# Tuning an antibody against a nuclear transport factor 2 family protein

The target, from Flavobacteriaceae: MIKKKLQVLCVVICCMSFTTSKAQNNESEKQVISTVQTYFKGYKAGSPEILKEVFHQNFHLSWSDPWRNNAFFQVNREGMFKFFNADWSKLKINSEILEAKVFNNSAYCLAKVTLEGLVVWTDHINLLKLSDGKWWIVSKTSEGKIIK

The starting antibody Fv: VH: EVQLQESGPSLVKPSQTLSLTCSVTGDSVTSGFWSWIRKFPGNKLEYMGYIFYGGTTYYHPSLKSRISITRDTSKNQYYLQLNSVTTEDTATYYCASLWDDVWGAGTTVTVSS VL: DIVLTQSPATLSVTPGDSVSLSCRASQSIVFFLHWYQQKSHESPRLLIKYADTLESGIPSRFSGSGSGTDFTLSINSVETEDFGMYFCQQELFFLATFGGGTKLEIK

Predicted starting complex, target first:
Amino acid sequence: MIKKKLQVLCVVICCMSFTTSKAQNNESEKQVISTVQTYFKGYKAGSPEILKEVFHQNFHLSWSDPWRNNAFFQVNREGMFKFFNADWSKLKINSEILEAKVFNNSAYCLAKVTLEGLVVWTDHINLLKLSDGKWWIVSKTSEGKIIK
Amino acid sequence: EVQLQESGPSLVKPSQTLSLTCSVTGDSVTSGFWSWIRKFPGNKLEYMGYIFYGGTTYYHPSLKSRISITRDTSKNQYYLQLNSVTTEDTATYYCASLWDDVWGAGTTVTVSS
Amino acid sequence: DIVLTQSPATLSVTPGDSVSLSCRASQSIVFFLHWYQQKSHESPRLLIKYADTLESGIPSRFSGSGSGTDFTLSINSVETEDFGMYFCQQELFFLATFGGGTKLEIK
Repeated sequence: MIKKKLQVLCVVICCMSFTTSKAQNNESEKQVISTVQTYFKGYKAGSPEILKEVFHQNFHLSWSDPWRNNAFFQVNREGMFKFFNADWSKLKINSEILEAKVFNNSAYCLAKVTLEGLVVWTDHINLLKLSDGKWWIVSKTSEGKIIK
Repeated sequence: EVQLQESGPSLVKPSQTLSLTCSVTGDSVTSGFWSWIRKFPGNKLEYMGYIFYGGTTYYHPSLKSRISITRDTSKNQYYLQLNSVTTEDTATYYCASLWDDVWGAGTTVTVSS
Repeated sequence: DIVLTQSPATLSVTPGDSVSLSCRASQSIVFFLHWYQQKSHESPRLLIKYADTLESGIPSRFSGSGSGTDFTLSINSVETEDFGMYFCQQELFFLATFGGGTKLEIK
């Protein structure tokens, strides 16, 4: 009887832990997805002001350049902002989240960003929830495939 | 507000190295694409290469073995070195930031014996 | 490598004429094409960015059109100050190449 009650209590605690972890993951996942969607909005608008809301000041972007035989390029956040001097409203840009996974205060997101008639970017986005309680994009690694 | 000014020799002998300096004011040399472009006596323009944020460089394939672009952050300058010059390297050389649409005034370099 | 072919090489016109200059890319650059003017003893001057967007301070007689591989710079009623060299330049993700240029000269 006592052994059965201890086993039931252990199962209940484990289920409560999984349920609590799933609820926290769902809320954190929602927050991570919202952070990446703000990135998509800033990208589409060509707006460094929007991007500053979600890209950490120590952010780095790395990419493989398909026009230069996959040569490696890297910039920090301010260097990335210089890409947005163009009128991006002329591009048809489609963005989608393929996968988002949260691991306590860290997360990754796999995204597909299509610049119609030009390139498809696969974005590997890394996020941290920092001491301010906010999710920040801290790195992105991107591979481009030219559209023919 | 961003201003670029080329400096260096106006005459270089064949087989020598051409060295040019671009002085940048109004922005940091570490924060953009800093280019070298030249105009030949036939009014042809050639994009020679750039130094990019983080020190990454890109060079025109026809120049890849002879060109070097470097920078000095303490002087806020970037540099062109073109090795083993010939008379075909006679041109007006510009430093430029094409993203900011800023060009230096250009400096004419003649390669002659 | 992307090659830009400009035509004609030389265009002789009288002030007041309207003209069109052509730039053809060896592969699609969508609209990542710029037009520059260069007068004698001056640095190049940006006229049109991203195929059709007039740069601030450029007279409205200049306009750009096209996408993909075929691009046109138009000058409506050429003025004497417009004579000089015109270059197209592509800027597709750090690929910067210039066309061979078109000389606009007085007839």

The site combines a helical stretch around target K82, F83 and K90, strands bearing W63, F73, V75 and L118, and a loop holding W67 and R68. Antibody residues are labelled heavy or light and numbered sequentially along each chain; all others are the target's. Every structure and outcome here is a model's prediction, untested by experiment.

## Heavy F33H, light T53S/L92R

Problem: Heavy F33 grazes target F83, light T53 hydrogen-bonds to K90, and light L92 rests on W67 and L118. What do these replacements do together?

Solution: The variant ranks far below the start, with no reliable binding mode. Arginine may suit that hydrophobic patch poorly, but no replacement can be singled out.

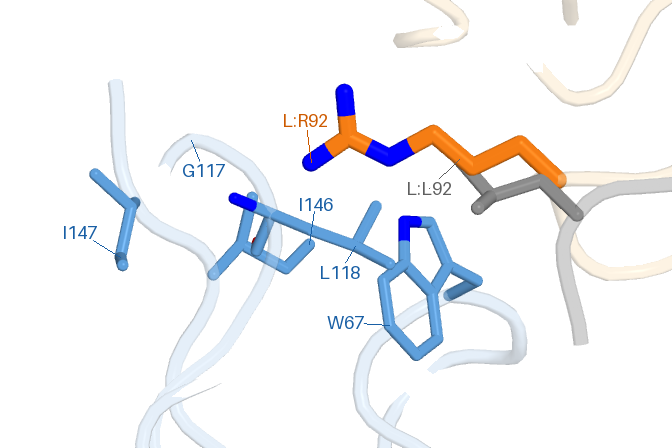
Light L92R overlaid on the earlier pose near target W67 and L118, with the old side chain gray, the new orange and target residues blue. Each close-up shows one of several predicted models, with close polar atoms joined by dashes; the text counts only contacts that most of the models share.

## Heavy W99R, light E91Q/L92T

Problem: Heavy W99 lies against target K82 and F83, light E91 has no regular partner, and light L92 meets W67 and L118. How does this trio fare?

Solution: Binding is predicted to weaken greatly, and the docking becomes uncertain. Trading a large ring for a positive charge beside K82 is one possible cause.

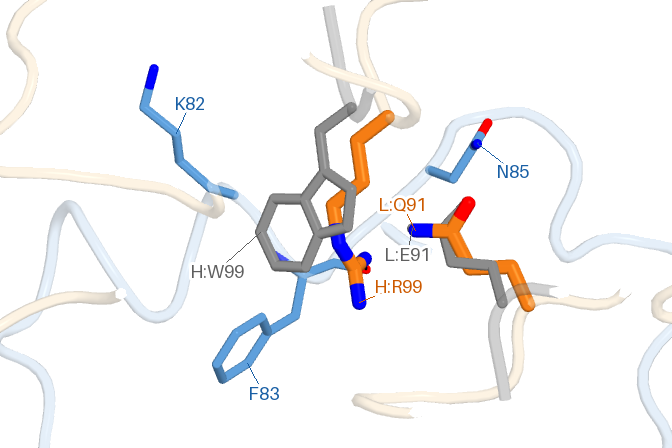
Heavy W99R and light E91Q with target K82, F83 and N85.

## Heavy D27E/Y50W, light L92Q

Problem: Heavy D27 forms a salt bridge with target K82, heavy Y50 brushes R68 and F73, and light L92 touches W67 and L118. What follows from changing all three?

Solution: This variant ranks lower. Heavy E27 keeps the bridge and heavy W50 leans on F73, but light Q92 retains only W67, and heavy Y53 loses its hydrogen bond to N76. Either loss could contribute.

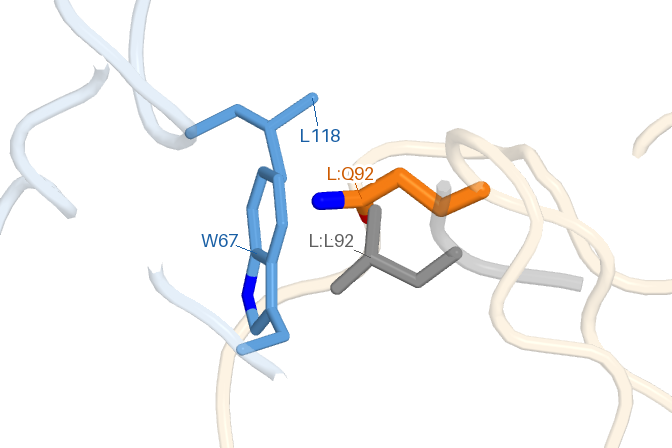
Light L92Q with target W67 and L118.

## Light Y50S

Problem: This CDR-L2 tyrosine sits against target A86 and makes a backbone hydrogen bond with K90. What happens with a small serine?

Solution: The ranking hardly moves, so tyrosine stays. Serine touches and hydrogen-bonds to target D87, perhaps offsetting the lost contacts.

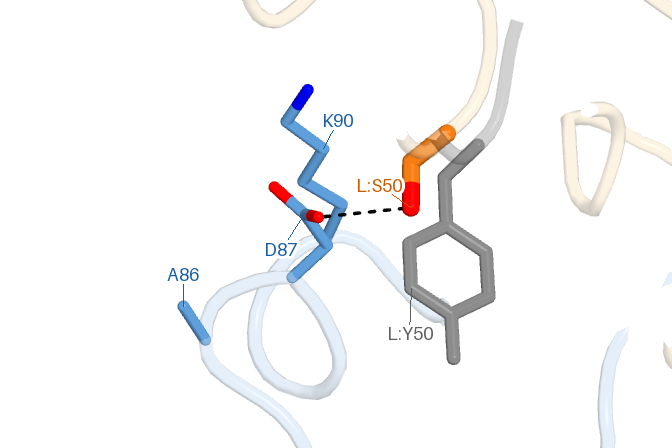
Light Y50S with target A86, D87 and K90.

## Light L92Q

Problem: What does glutamine do alone at this CDR-L3 position, where leucine meets target W67 and L118?

Solution: It is predicted to weaken binding. Glutamine only skims both residues, although light Y50 gains contact with N85. A polar amide probably covers this hydrophobic patch less well, which could also explain the earlier variant containing it.

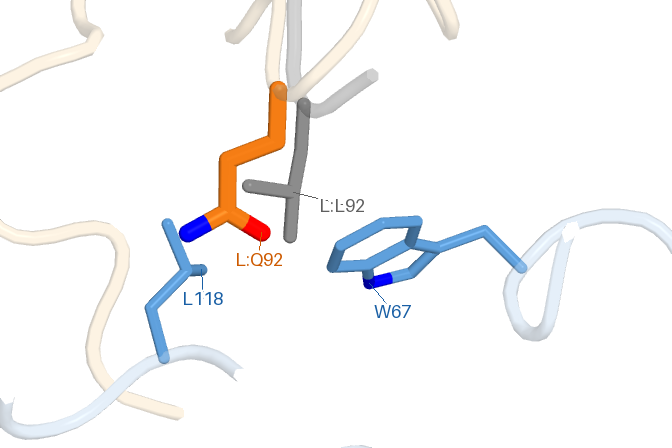
Light L92Q beside target W67 and L118.

## Heavy Y53D, light T53E

Problem: Heavy Y53 contacts target V75 and N76, hydrogen-bonding to the latter, while light T53 hydrogen-bonds to K90. How do two acids compare?

Solution: They rank about level with the start and are not kept. Heavy D53 merely grazes G79; light E53 pairs with K90 but approaches the like-charged D87. Gains and losses may cancel.

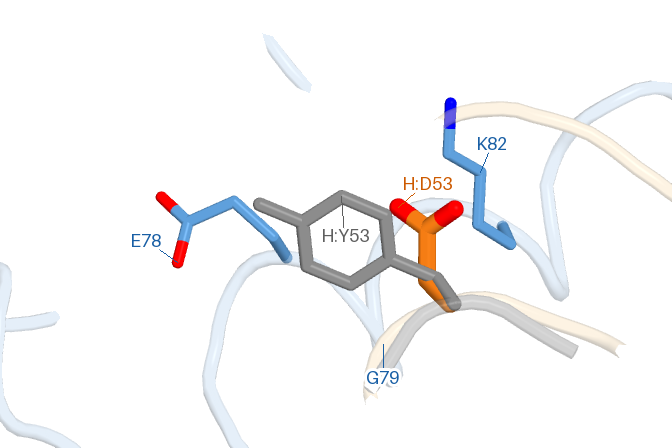
Heavy Y53D near target E78, G79 and K82, with the old binder overlaid on the new pose.

## Heavy G32E

Problem: This CDR-H1 glycine lies just within reach of target K82. What does an acidic side chain do here?

Solution: Predicted binding is essentially unchanged, and glycine remains. Glutamate settles against K82 in a salt bridge, possibly offset by losses elsewhere: heavy T56's contact with F73, and the hydrogen bonds of heavy Y53 to N76 and light F94 to R68.

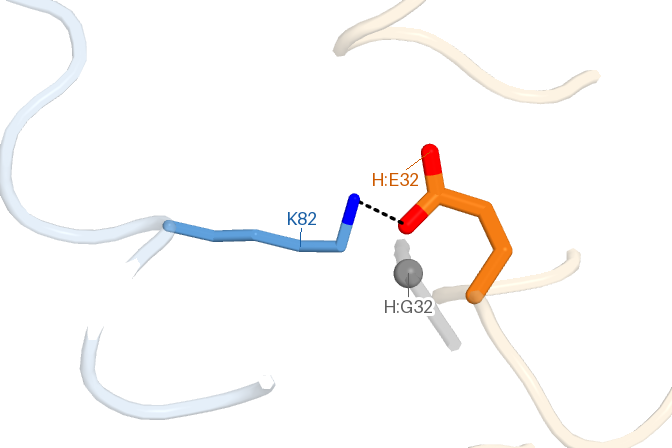
Heavy G32E with target K82.

## Light L95F

Problem: Light L95, in CDR-L3, rests against target W67 and R68. Does a ring change matters?

Solution: The variant ranks much the same and is set aside. Phenylalanine only brushes R68, suggesting that leucine's contacts contribute little.

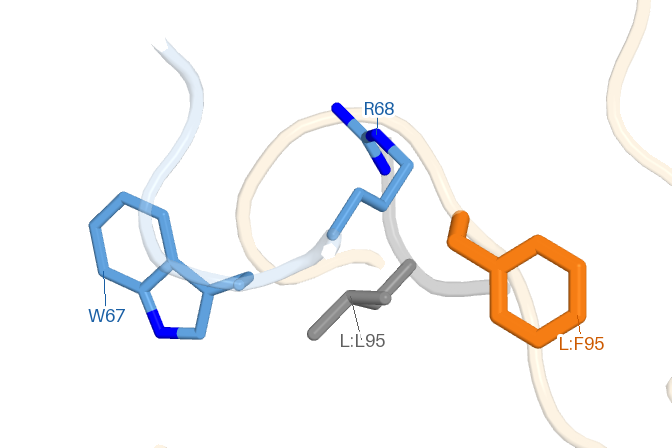
Light L95F with target W67 and R68.

## Heavy D27V

Problem: How much depends on the salt bridge between this CDR-H1 aspartate and target K82?

Solution: Apparently little: the ranking holds steady, and aspartate stays. Valine finds no lasting partner, while light Y50 picks up N85. Water may compete with the bridge, limiting its worth.

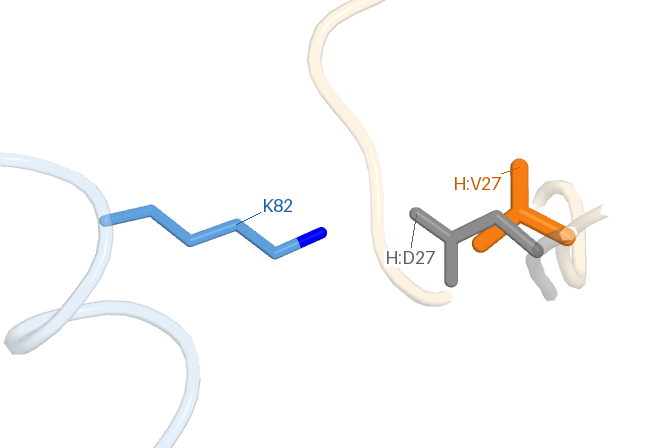
Heavy D27V with target K82.

## Light F31Q

Problem: In CDR-L1, light F31 lies against target K90 and L91. What comes of swapping its ring for an amide?

Solution: The variant ranks lower, and its placement is too uncertain to read contacts from. The ring's nonpolar surface probably helps seat this loop.

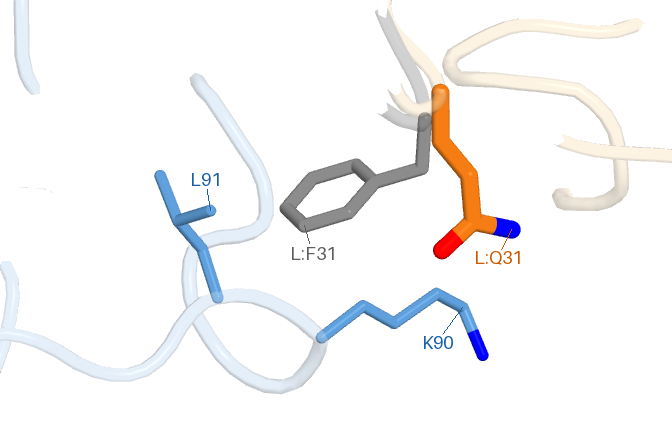
Light F31Q with target K90 and L91.

## Light I29R/F94L

Problem: Light I29 has no consistent target contact; light F94 touches target W63 and F83 and makes a backbone hydrogen bond with R68. What does this pair do?

Solution: It is predicted to strengthen binding and becomes the running best. Light L94 keeps the R68 bond and nestles against F73 and F83, light R29 grazes L118 and I146, and light F31 leaves K90. Leucine may fit better among the aromatic rings, though neither replacement is tested alone.

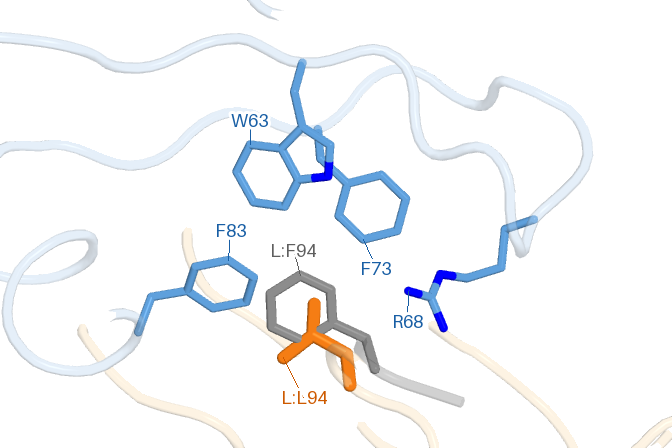
Light F94L with target W63, R68, F73 and F83.

## Heavy Y53F

Problem: In the running best, this CDR-H2 tyrosine contacts target V75, N76 and G79, with a hydrogen bond to N76. What if its hydroxyl goes?

Solution: The variant ranks higher and is carried forward. Phenylalanine stays on V75 and G79 but releases N76. Perhaps the hydrogen bond does not repay the cost of drawing the hydroxyl out of water.

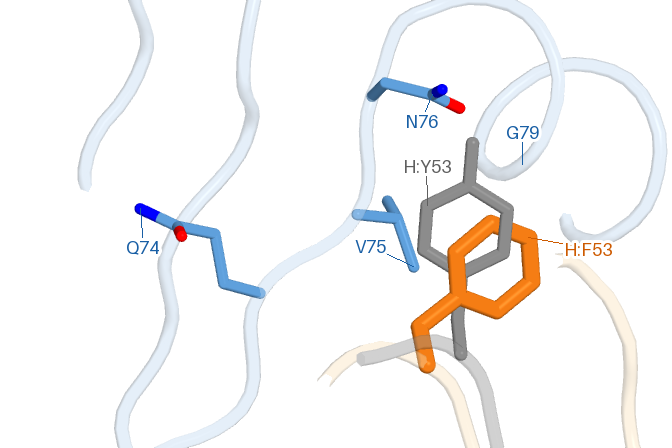
Heavy Y53F with target V75, N76 and G79.

## Light L95W

Problem: Light L95 still touches target W67 and R68. How does the largest ring fare here?

Solution: Tryptophan ranks higher and joins the running best. Yet it only skims R68, as phenylalanine did, and light L94 loses its backbone bond to R68. The contacts do not explain the gain.

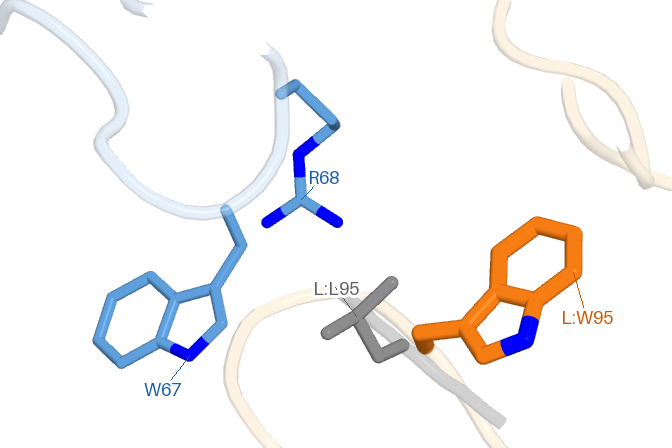
Light L95W with target W67 and R68.

## Light F93V

Problem: Light F93, in CDR-L3, reaches target W67, L115, V119 and W121, with a backbone hydrogen bond to R68. What does a smaller hydrophobic residue do?

Solution: Binding is predicted to weaken. Valine keeps W67 and the R68 bond, and light L94 gains contact with R68, but the rest is lost. With these neighbours, valine seems to leave the pocket underfilled.

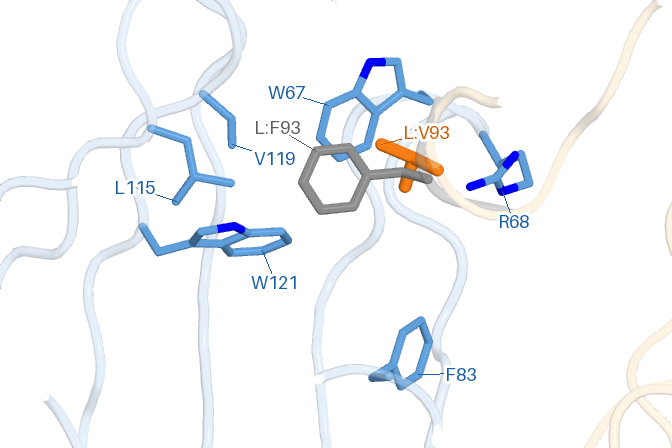
Light F93V with target W67, R68, F83, L115, V119 and W121.

## Heavy Y50L, light F93R

Problem: Heavy Y50 now leans on target F73, and light F93 occupies the pocket of W67, L115, V119 and W121. What happens when both rings are replaced?

Solution: The result ranks below the running best. Heavy L50 loses F73 and heavy F52 loses W63, while light R93 meets W67, F83 and W121 and keeps the R68 bond. Heavy F33 and D100 gain K82, and light F31 gains W67. Lost aromatic contact or a charge in nonpolar surroundings could be responsible.

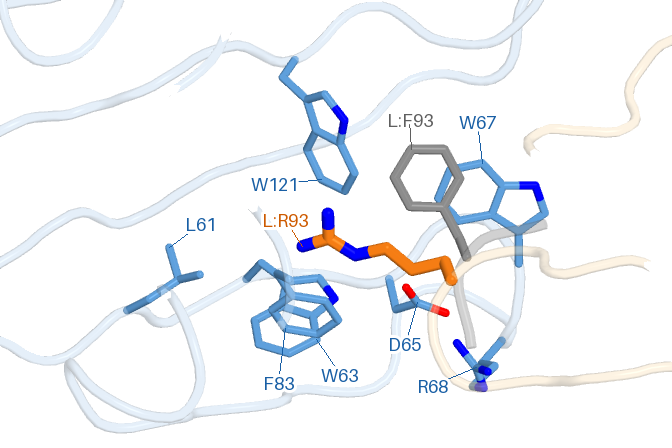
Light F93R with target W63, W67, R68, F83 and W121.

## Heavy S31D, light L92Y/F93V

Problem: Heavy S31 makes a backbone hydrogen bond with target K82, light L92 touches W67, and light F93 spans W67, L115, V119 and W121. How do these replacements combine?

Solution: The variant ranks higher and becomes the running best. Heavy D31 hydrogen-bonds to N76, light Y92 rests on W67, and light V93 meets W67 and F83, retaining the R68 bond. Heavy D100 also bridges to K82, and light F31 reaches W67. Since light F93V alone ranks lower, one or both companions presumably compensate for it or alter its fit.

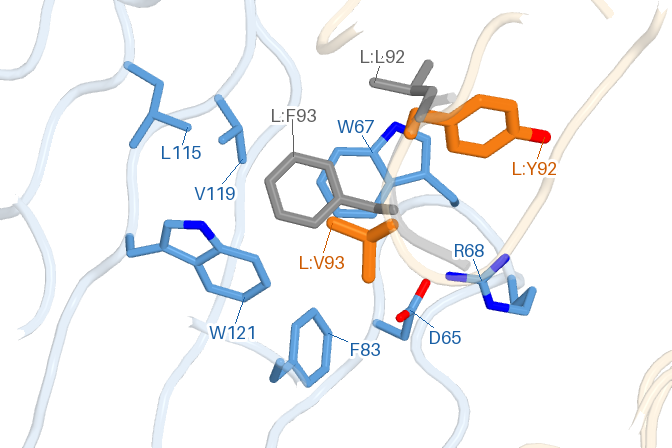
Light L92Y/F93V with target W67, R68, F83, L115 and V119.

## Light F32P/Y50R/L94G

Problem: Light F32 contacts target A86, D87, W88 and L91; light Y50 meets A86, D87 and K90; light L94 sits among W63, F73 and F83, with a backbone bond to R68. What do proline, arginine and glycine bring?

Solution: This variant ranks far lower, with no dependable docked structure. Lost hydrophobic surface and altered loop shapes are plausible causes, but cannot be separated.

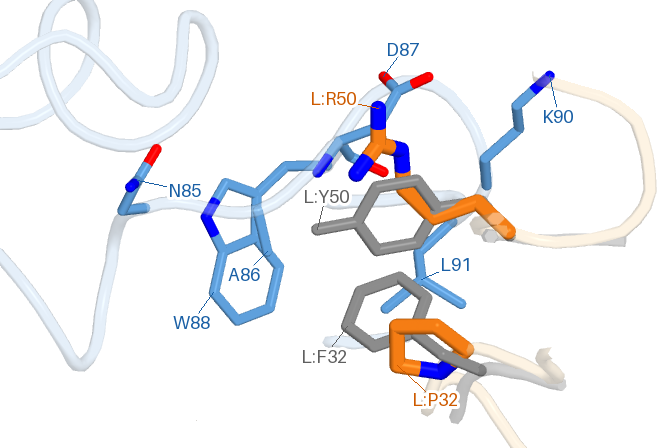
Light F32P/Y50R overlaid on the earlier pose near target A86, D87, W88, K90 and L91.

## What the target wants

The overall best carries heavy S31D/Y53F and light I29R/L92Y/F93V/F94L/L95W. It ranks far above the start, with a confidently predicted interface.

Its sequence: VH: EVQLQESGPSLVKPSQTLSLTCSVTGDSVTDGFWSWIRKFPGNKLEYMGYIFFGGTTYYHPSLKSRISITRDTSKNQYYLQLNSVTTEDTATYYCASLWDDVWGAGTTVTVSS VL: DIVLTQSPATLSVTPGDSVSLSCRASQSRVFFLHWYQQKSHESPRLLIKYADTLESGIPSRFSGSGSGTDFTLSINSVETEDFGMYFCQQEYVLWATFGGGTKLEIK

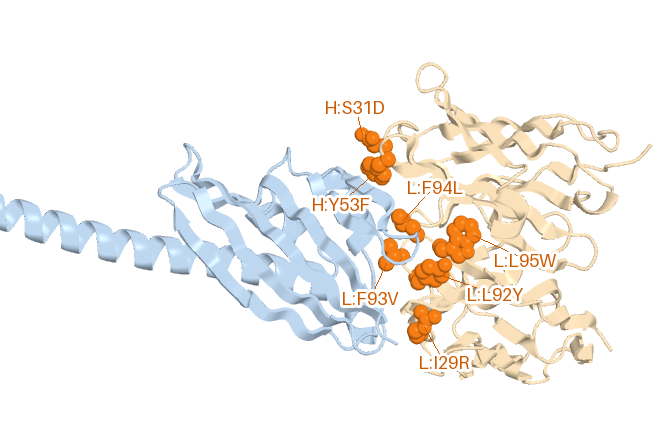
The final complex, with the target pale blue, the antibody pale orange and side chains differing from the start as orange spheres.

The predictions favor broad hydrophobic coverage. Heavy F52 and light L94 share target W63 and F73, heavy F53 covers V75 and G79, and heavy W99 lies on K82 and F83. Rings at light 31 and 92 meet W67, and light F32 covers the stretch around W88. Light 93 and 94 make backbone bonds with R68; valine at light 93 is favored only with its companion replacements. Tryptophan is preferred at light 95, for reasons that remain unclear.

Acids complement the target's lysines, with heavy D27 and D100 at K82 and light D52 at K90, while heavy D31 bonds to N76. Yet adding or removing a single bridge to K82 changes little. The predictions argue against glutamine at light 31 or 92, and against combinations that strip heavy W99 or light F32 and L94 of their nonpolar bulk.